# Shaping a nanobody to dihydrofolate reductase

An arginine on a target loop stands out at this site, amid aromatic and aliphatic side chains. The target is dihydrofolate reductase from Alphaproteobacteria, and the binder is a nanobody. All structures and binding effects here are inferred by computation, not observed.

Target: MALIRGFIASSLDGRVADAAGGVEWLAPFRKVDPGYGAFIDLVGTVVMGRSTYDQIPSLGMGWPYAGKRGFVVTSRRGDPVQRGVRFWREGLPALVERLRDLDDGDAWVVGGAGLLAAFADQGALDRLSLLIAPVLLGEGTPLFPERSGAPRGLVLRGAASLAMGVVRLDYELPPLKSGRALGRGGAGAASRPPSPPDGAQA

Starting nanobody: QVQLVESGGGLVQAGGSLRLSCAASGILLSKVETAWYRQDPGKQRALVARILKDGSTSYDDSVKGRFTISRDNAKNTVHLQMNSLKPEDTAVYYCNAYLAFLFLDYWGQGTQVTVSS

Here is the predicted structure of the unmutated complex.
């Protein structure tokens, strides 16, 4: 079953874009290797919102993710100009089912931040690789928009200090409470009574 | 397909000048960050100069005042004017086009610059 993944950079104060919607504040950190090569080798499918997709034709490009399928989440009319890209209008739950059935690698939710958050809200974001740059932006597009609700716990899978003060964090997002607790293959803890001792850490 | 093709390298005497050019196809350089990198033998590529989408530029300290990056949007080319060249400037120079939000990173084949004393 394919994993649905995020791979994205933010400021220390949790912004993915500045107030103008730009990412030029990342330029000083460009030479830092984020581990993208190993990440993209896991990916068979790329998922993005319509505004993110529309930038690709504006660049004069064909599909930049060679050998990868594309889904563009949109309600707006039109067809993609690139082969291998499909506009998806059937809603996010149906897209998640389609992505889970794929057998040629994992799915990458490129963005924007709103789409990433929508996948997370549906329990459909399994992993997040986050690159934190040592910058405070103060305002701009938040990685995760504010919402009401209980705090949601994540599982840390990795943390690395990179060059120039950049930190990479790899989180797992556990299934939401009701419908997604069971993956028989990956779940070690479903329905077991708790063992007594715990460390407050780890 | 995205292609970046460098030209203008060669052998030059110290104190001389070269102009490197990078022609792009399959991507509009006005829409991305473009940069020149250099690679010394046995080392990783190092940033020399960059030009952002908005036309703002930045330079490595070792080349400030001697090198100028510029972009010609009509020809879809980026240039590095290299003045007052020193033997230490000898390296392979690479053109790069980068778009952070899509993790797109394209490189040319490189052009050799050799500065003799």
């Amino acid at each position: 079953m394919a994993l649905i993944r995020g791979f994205i950079a933010s400021s220390l104060d949790g912004r993915v874009a500045d107030a103008a919607g730009g990412v030029e504040w990342l330029a000083p950190f460009r030479k830092v290797d984020p581990g993208y090569g190993a990440f993209i080798d896991l990916v068979g499918t790329v998922v993005m919102g319509r505004s993110t997709y529309d930038q690709i034709p504006s660049l004069g490009m064909g599909w930049p993710y060679a050998g990868k399928r594309g889904f563009v989440v949109t309600s707006r009319r039109g067809d993609p100009v690139q082969r291998g890209v499909r506009f998806w209008r059937e809603g996010l739950p149906a897209l998640v089912e389609r992505l889970r059935d794929l057998d040629d690698g994992d799915a990458w939710v490129v963005g924007g931040a709103g789409l990433l958050a929508a996948f997370a809200d549906q329990g459909a974001l399994d992993r997040l690789s986050l690159l934190i740059a040592p910058v405070l932006l103060g305002e701009g597009t938040p990685l995760f928009p504010e919402r009401s609700g209980a705090p949601r716990g994540l599982v840390l899978r990795g943390a690395a200090s990179l060059a120039m003060g950049v930190v990479r964090l790899d989180y797992e997002l556990p299934p939401l409470k009701s419908g997604r607790a069971l993956g028989r293959g990956g779940a070690g803890a479903a329905s077991r009574p708790p063992s007594p001792p715990d460390g407050a850490q780890a | 397909q995205v292609q970046l093709v460098e030209s203008g390298g060669g052998l030059v005497q110290a104190g001389g000048s070269l102009r490197l050019s990078c022609a792009a196809s399959g991507i509009l350089l006005s829409k991305v960050e473009t940069a020149w990198y250099r690679q010394d033998p046995g080392k990783q590529r190092a940033l020399v100069a960059r030009i952002l989408k908005d036309g703002s530029t930045s330079y490595d300290d070792s080349v400030k005042g001697r090198f100028t990056i510029s972009r010609d949007n009509a020809k879809n080319t980026v240039h590095l004017q290299m003045n007052s060249l020193k033997p230490e400037d000898t390296a392979v120079y690479y053109c790069n086009a980068y778009l952070a939000f899509l993790f797109l990173d394209y490189w040319g084949q490189g052009t050799q610059v050799t500065v003799s004393s």

Numbering is sequential along each chain, not by an antibody scheme. Every mutation is in the nanobody and is made on the template, the best design so far.

## p.Asp54Ser and p.Phe103Trp

Q: What binding outcome is expected from p.Asp54Ser with p.Phe103Trp?

A: Likely improved, and both carry forward. In CDR2, Asp54 has no steady contact, whereas Ser54 hydrogen-bonds to target Glu24, perhaps helped by removing a like charge. In CDR3, Phe103 lies against target Phe7, Tyr36 and Trp108. The larger tryptophan also reaches Ile8, Pro34 and Leu131, and hydrogen-bonds to Tyr36 and the Phe7 backbone. Either mutation could be responsible.

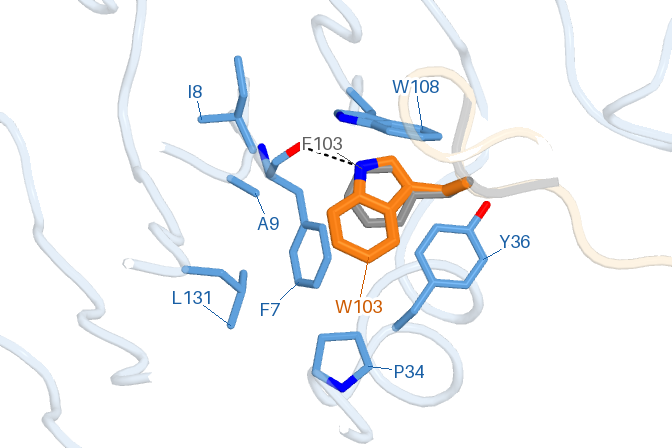
p.Phe103Trp beside target Phe7, Tyr36 and Trp108, with the old side chain gray, the new orange and target residues blue. Each close-up shows one of several predicted models, with close polar atoms joined by dashes; the text counts only contacts that most of the models share.

## p.Leu28Tyr and p.Leu104Phe

Q: Tighter or looser after p.Leu28Tyr with p.Leu104Phe?

A: Much looser, by prediction. CDR1's Leu28 touches target Leu59 and bonds to it backbone to backbone, while CDR3's Leu104 rests on target Pro64 and Tyr65. The variant has no reliable pose; either ring may be too bulky.

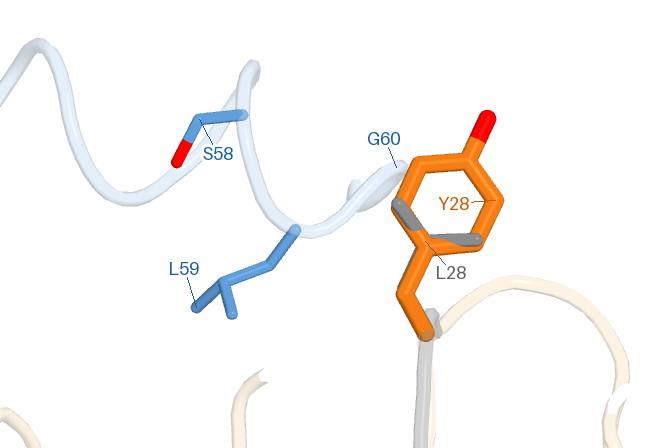
p.Leu28Tyr overlaid on the template's pose, near target Leu59.

## p.Leu52Trp and p.Leu104Val

Q: Does p.Leu52Trp with p.Leu104Val help, hurt or do neither?

A: It hurts the predicted binding badly, leaving the pose uncertain. Tryptophan may crowd target Glu24 and Ala27, where CDR2's Leu52 sits, or valine may fall short of target Pro64 and Tyr65.

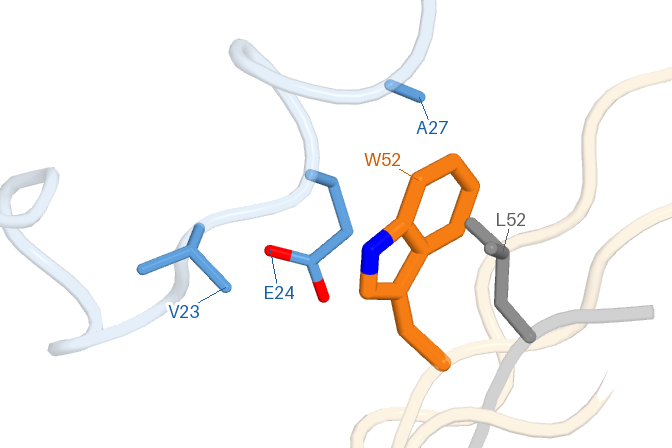
p.Leu52Trp near target Glu24 and Ala27.

## p.Lys53Pro and p.Trp103Phe

Q: Is predicted binding lower or higher after p.Lys53Pro with p.Trp103Phe?

A: Essentially the same, so the template stays. In CDR2, Lys53's backbone hydrogen bond to target Glu24 gives way to proline packing. Phe103 keeps the aromatic neighbours but lacks tryptophan's hydrogen bonds. The mutations may be individually minor or may offset each other.

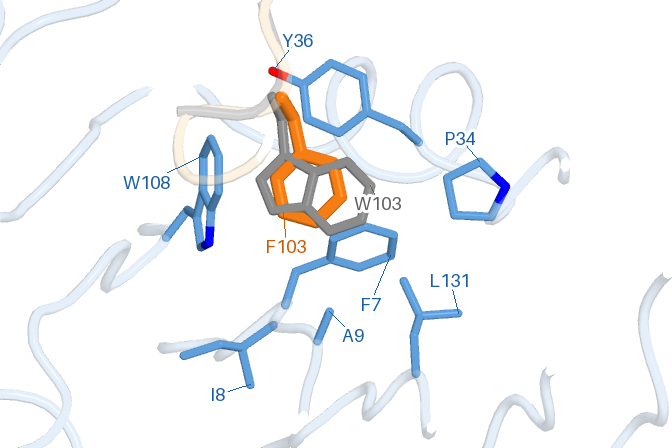
p.Trp103Phe among target Phe7, Tyr36 and Trp108.

## p.Phe101Arg

Q: Is it true that p.Phe101Arg weakens predicted binding?

A: Yes, greatly. CDR3's Phe101 leans on Thr52 in a target helix, and with arginine no dependable pose emerges. This template seems to rely on the nonpolar ring.

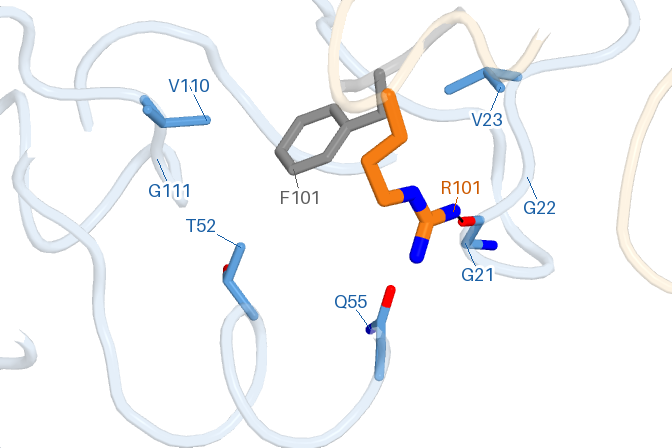
p.Phe101Arg near target Val23, Thr52 and Gln55.

## p.Lys31Leu and p.Asp105Glu

Q: Does predicted binding go down after p.Lys31Leu with p.Asp105Glu?

A: No, it stays level, and neither is kept. In CDR1, Leu31 gives up lysine's contact with target Leu59. In CDR3, the longer Glu105 preserves aspartate's salt bridge to target Arg30, suggesting that either acid serves.

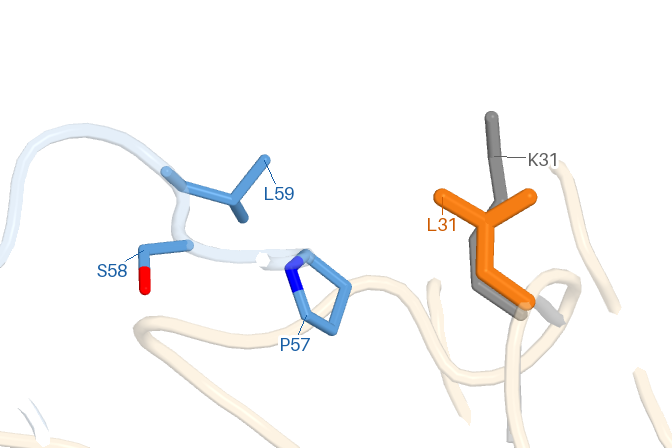
p.Lys31Leu near target Leu59.

## p.Leu52Ser and p.Phe101Ser

Q: What outcome is expected from p.Leu52Ser with p.Phe101Ser?

A: Likely severely impaired, with no trustworthy pose. Small polar serines probably cannot replace the packing of Leu52 on target Glu24 and Ala27, or of Phe101 on target Thr52.

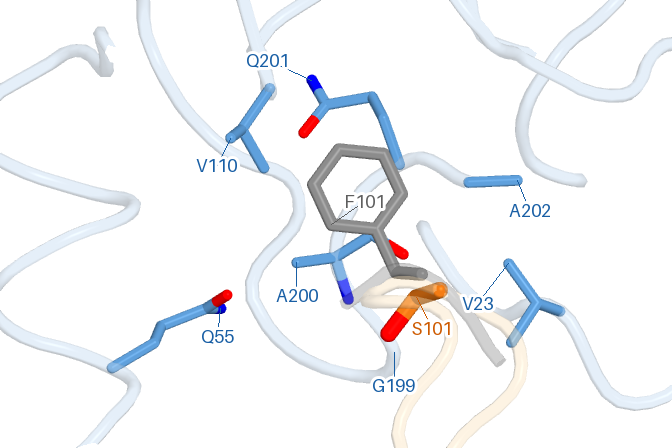
p.Phe101Ser near target Val23, Gln55 and Val110.

## p.Phe101His

Q: Tighter or looser after p.Phe101His?

A: Far looser in the model, and the pose is unresolved. Histidine retains a ring, but one apparently too small or polar to stand in for phenylalanine against target Thr52.

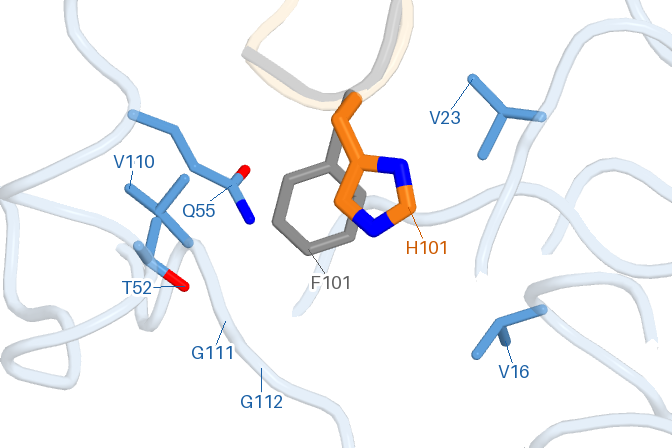
p.Phe101His near target Thr52 and Gln55.

## p.Val32Met and p.Asp105Trp

Q: How does p.Val32Met with p.Asp105Trp rate?

A: It is predicted to hurt greatly, and no convincing pose forms. CDR1's Val32 only grazes target Leu59, and methionine may not fit there. Tryptophan cannot make Asp105's salt bridge to target Arg30, another plausible cause.

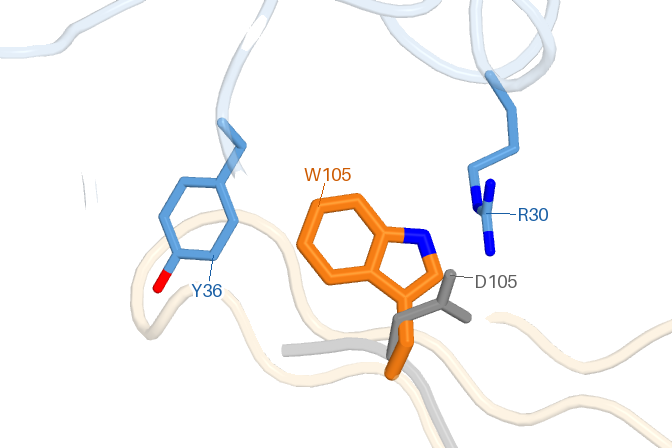
p.Asp105Trp overlaid on the template's pose, near target Arg30 and Tyr36.

## p.Ala100Gln

Q: Is predicted binding lower or higher after p.Ala100Gln?

A: Higher, making this the template. CDR3's Ala100 just brushes target Val23, whereas glutamine packs against Val23 and Leu26 and hydrogen-bonds to Arg30. Binder Trp103 also reaches target Ala9. The added contact seems to outweigh binder Asn96 and Asp105 losing their links to Arg30.

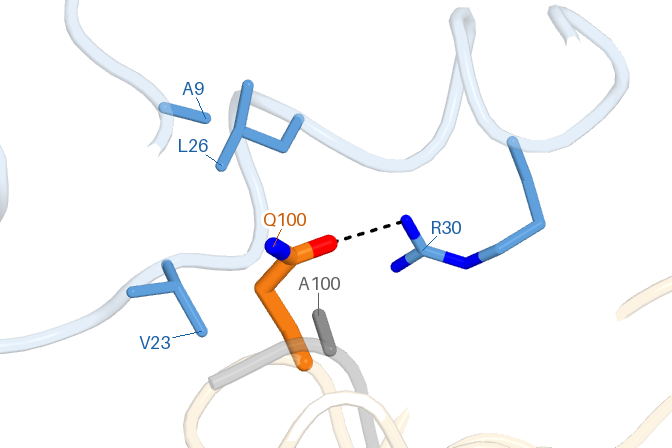
p.Ala100Gln beside target Val23, Leu26 and Arg30.

## p.Phe101Arg with Gln100 present

Q: Does p.Phe101Arg bind more poorly than this template in the model?

A: Yes, far more poorly. Phe101 only skims target Gln55 and Val110; arginine meets Val23 and hydrogen-bonds to the Gly21 backbone. Binder Asn96 and Asp105 regain target Arg30, but Gln100 loses it, and Trp103 loses its target Phe7 hydrogen bond and Ala9 contact. That rearrangement may be the cost.

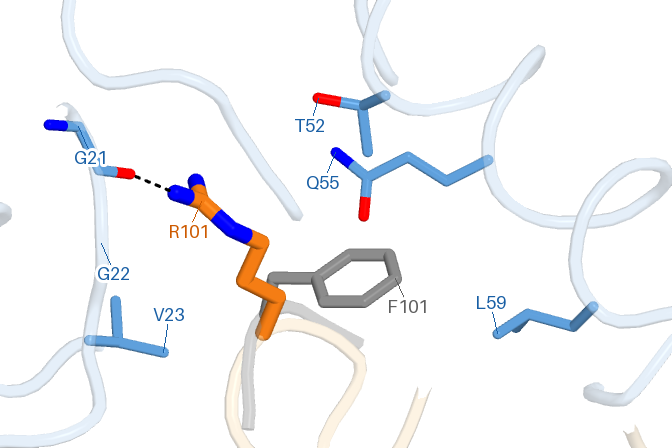
p.Phe101Arg near target Gly21, Val23 and Gln55.

## p.Lys53Pro and p.Leu99Val

Q: Does predicted binding go down after p.Lys53Pro with p.Leu99Val?

A: No, it goes up, and both join the template. Pro53 again trades a hydrogen bond for packing on target Glu24. CDR3's smaller Val99 keeps leucine's contact with target Leu59. Binder Val32 now settles against Leu59, and Phe101 against target Thr52 and Ile56. Closer packing may compensate for the hydrogen bonds lost from Gln100 to target Arg30 and from Trp103 to target Phe7.

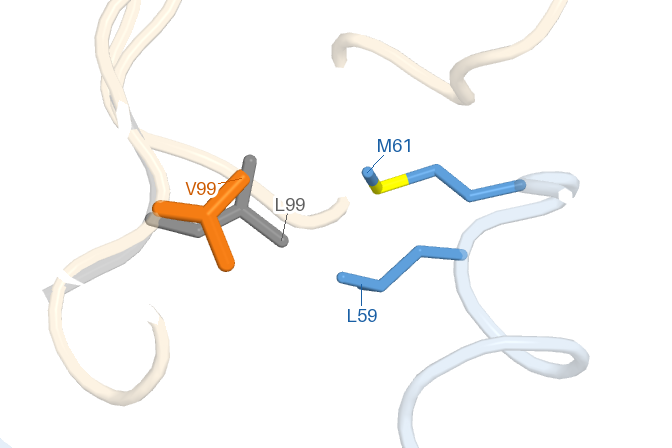
p.Leu99Val near target Leu59 and Met61.

## p.Thr57Ile and p.Phe101Arg

Q: What outcome is expected from p.Thr57Ile with p.Phe101Arg?

A: Likely improved, and both are kept. CDR2 position 57 has no steady target contact before or after. Arg101 exchanges phenylalanine's packing on target Thr52, Gln55, Ile56 and Leu59 for Val23 and the Gly21 backbone, while binder Leu102 loses packing. The contacts do not explain the gain, since arginine made the same ones when it fared badly. Binder Pro53, Ile57 or Val99 may alter what position 101 tolerates.

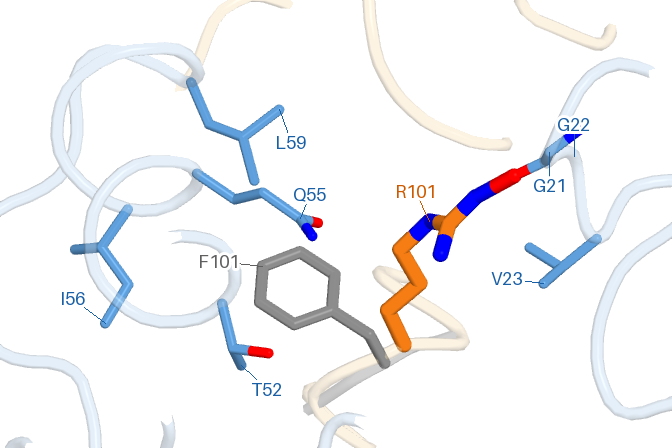
p.Phe101Arg with target Gly21, Val23, Thr52 and Ile56.

## p.Leu52Ala and p.Gln100Val

Q: Tighter or looser after p.Leu52Ala with p.Gln100Val?

A: Much looser, as computed. Ala52 scarcely reaches target Glu24 and misses Ala27, and binder Val32 leaves target Leu59. Val100 retains glutamine's contacts with target Val23 and Leu26, so shortening position 52 is the likelier, though unproven, cause.

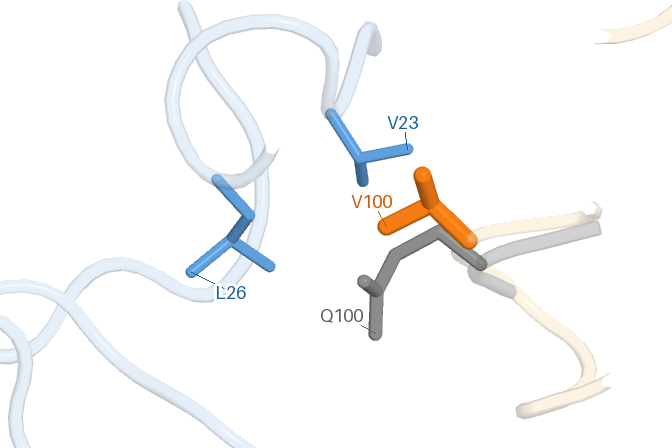
p.Gln100Val beside target Val23 and Leu26.

## p.Leu52Phe and p.Val99Ile

Q: Does p.Leu52Phe with p.Val99Ile help, hurt or do neither?

A: It hurts predicted binding, so the template stays. Phe52 still touches target Glu24 and Ala27, and Ile99 still touches Leu59. Binder Trp103 recovers its bond to target Phe7, but Ser54 loses its backbone hydrogen bond to Glu24. Extra bulk may nudge CDR2 out of place.

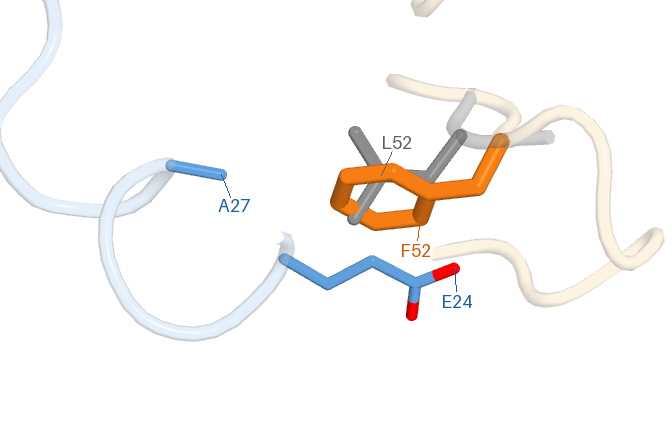
p.Leu52Phe beside target Glu24 and Ala27.

## What the target wants

The best design carries p.Lys53Pro, p.Asp54Ser, p.Thr57Ile, p.Leu99Val, p.Ala100Gln, p.Phe101Arg and p.Phe103Trp. It is predicted to bind far better than the start, with a confidently modelled interface.

Final nanobody: QVQLVESGGGLVQAGGSLRLSCAASGILLSKVETAWYRQDPGKQRALVARILPSGSISYDDSVKGRFTISRDNAKNTVHLQMNSLKPEDTAVYYCNAYVQRLWLDYWGQGTQVTVSS

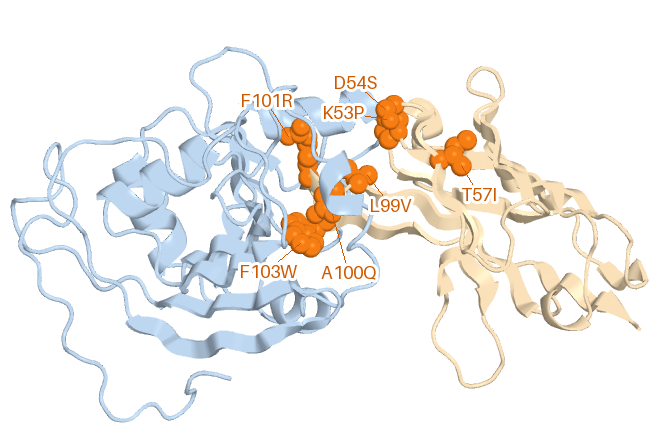
The final complex, with the target pale blue, the binder pale orange and mutated side chains as orange spheres.

The predictions favor an aromatic at binder position 103, among target Phe7, Tyr36 and Trp108, and glutamine over alanine at 100, against Val23 and Leu26. Target Arg30 pairs with acids at binder positions 33 and 105 and with Asn96. Target Leu59 suits aliphatic residues at binder positions 28, 32 and 99, while Pro64 and Tyr65 suit leucine at 104. Near target Glu24, the models favor binder Leu52 and a small hydrogen-bonding residue at 54.

They discourage resizing Leu52 or Leu104, enlarging Leu28 and removing the acid at 105, although each was tested only alongside another mutation. Position 101 depends on context: the predictions favor phenylalanine over histidine or arginine on the earlier templates, and arginine only in the company of Pro53, Ile57 and Val99.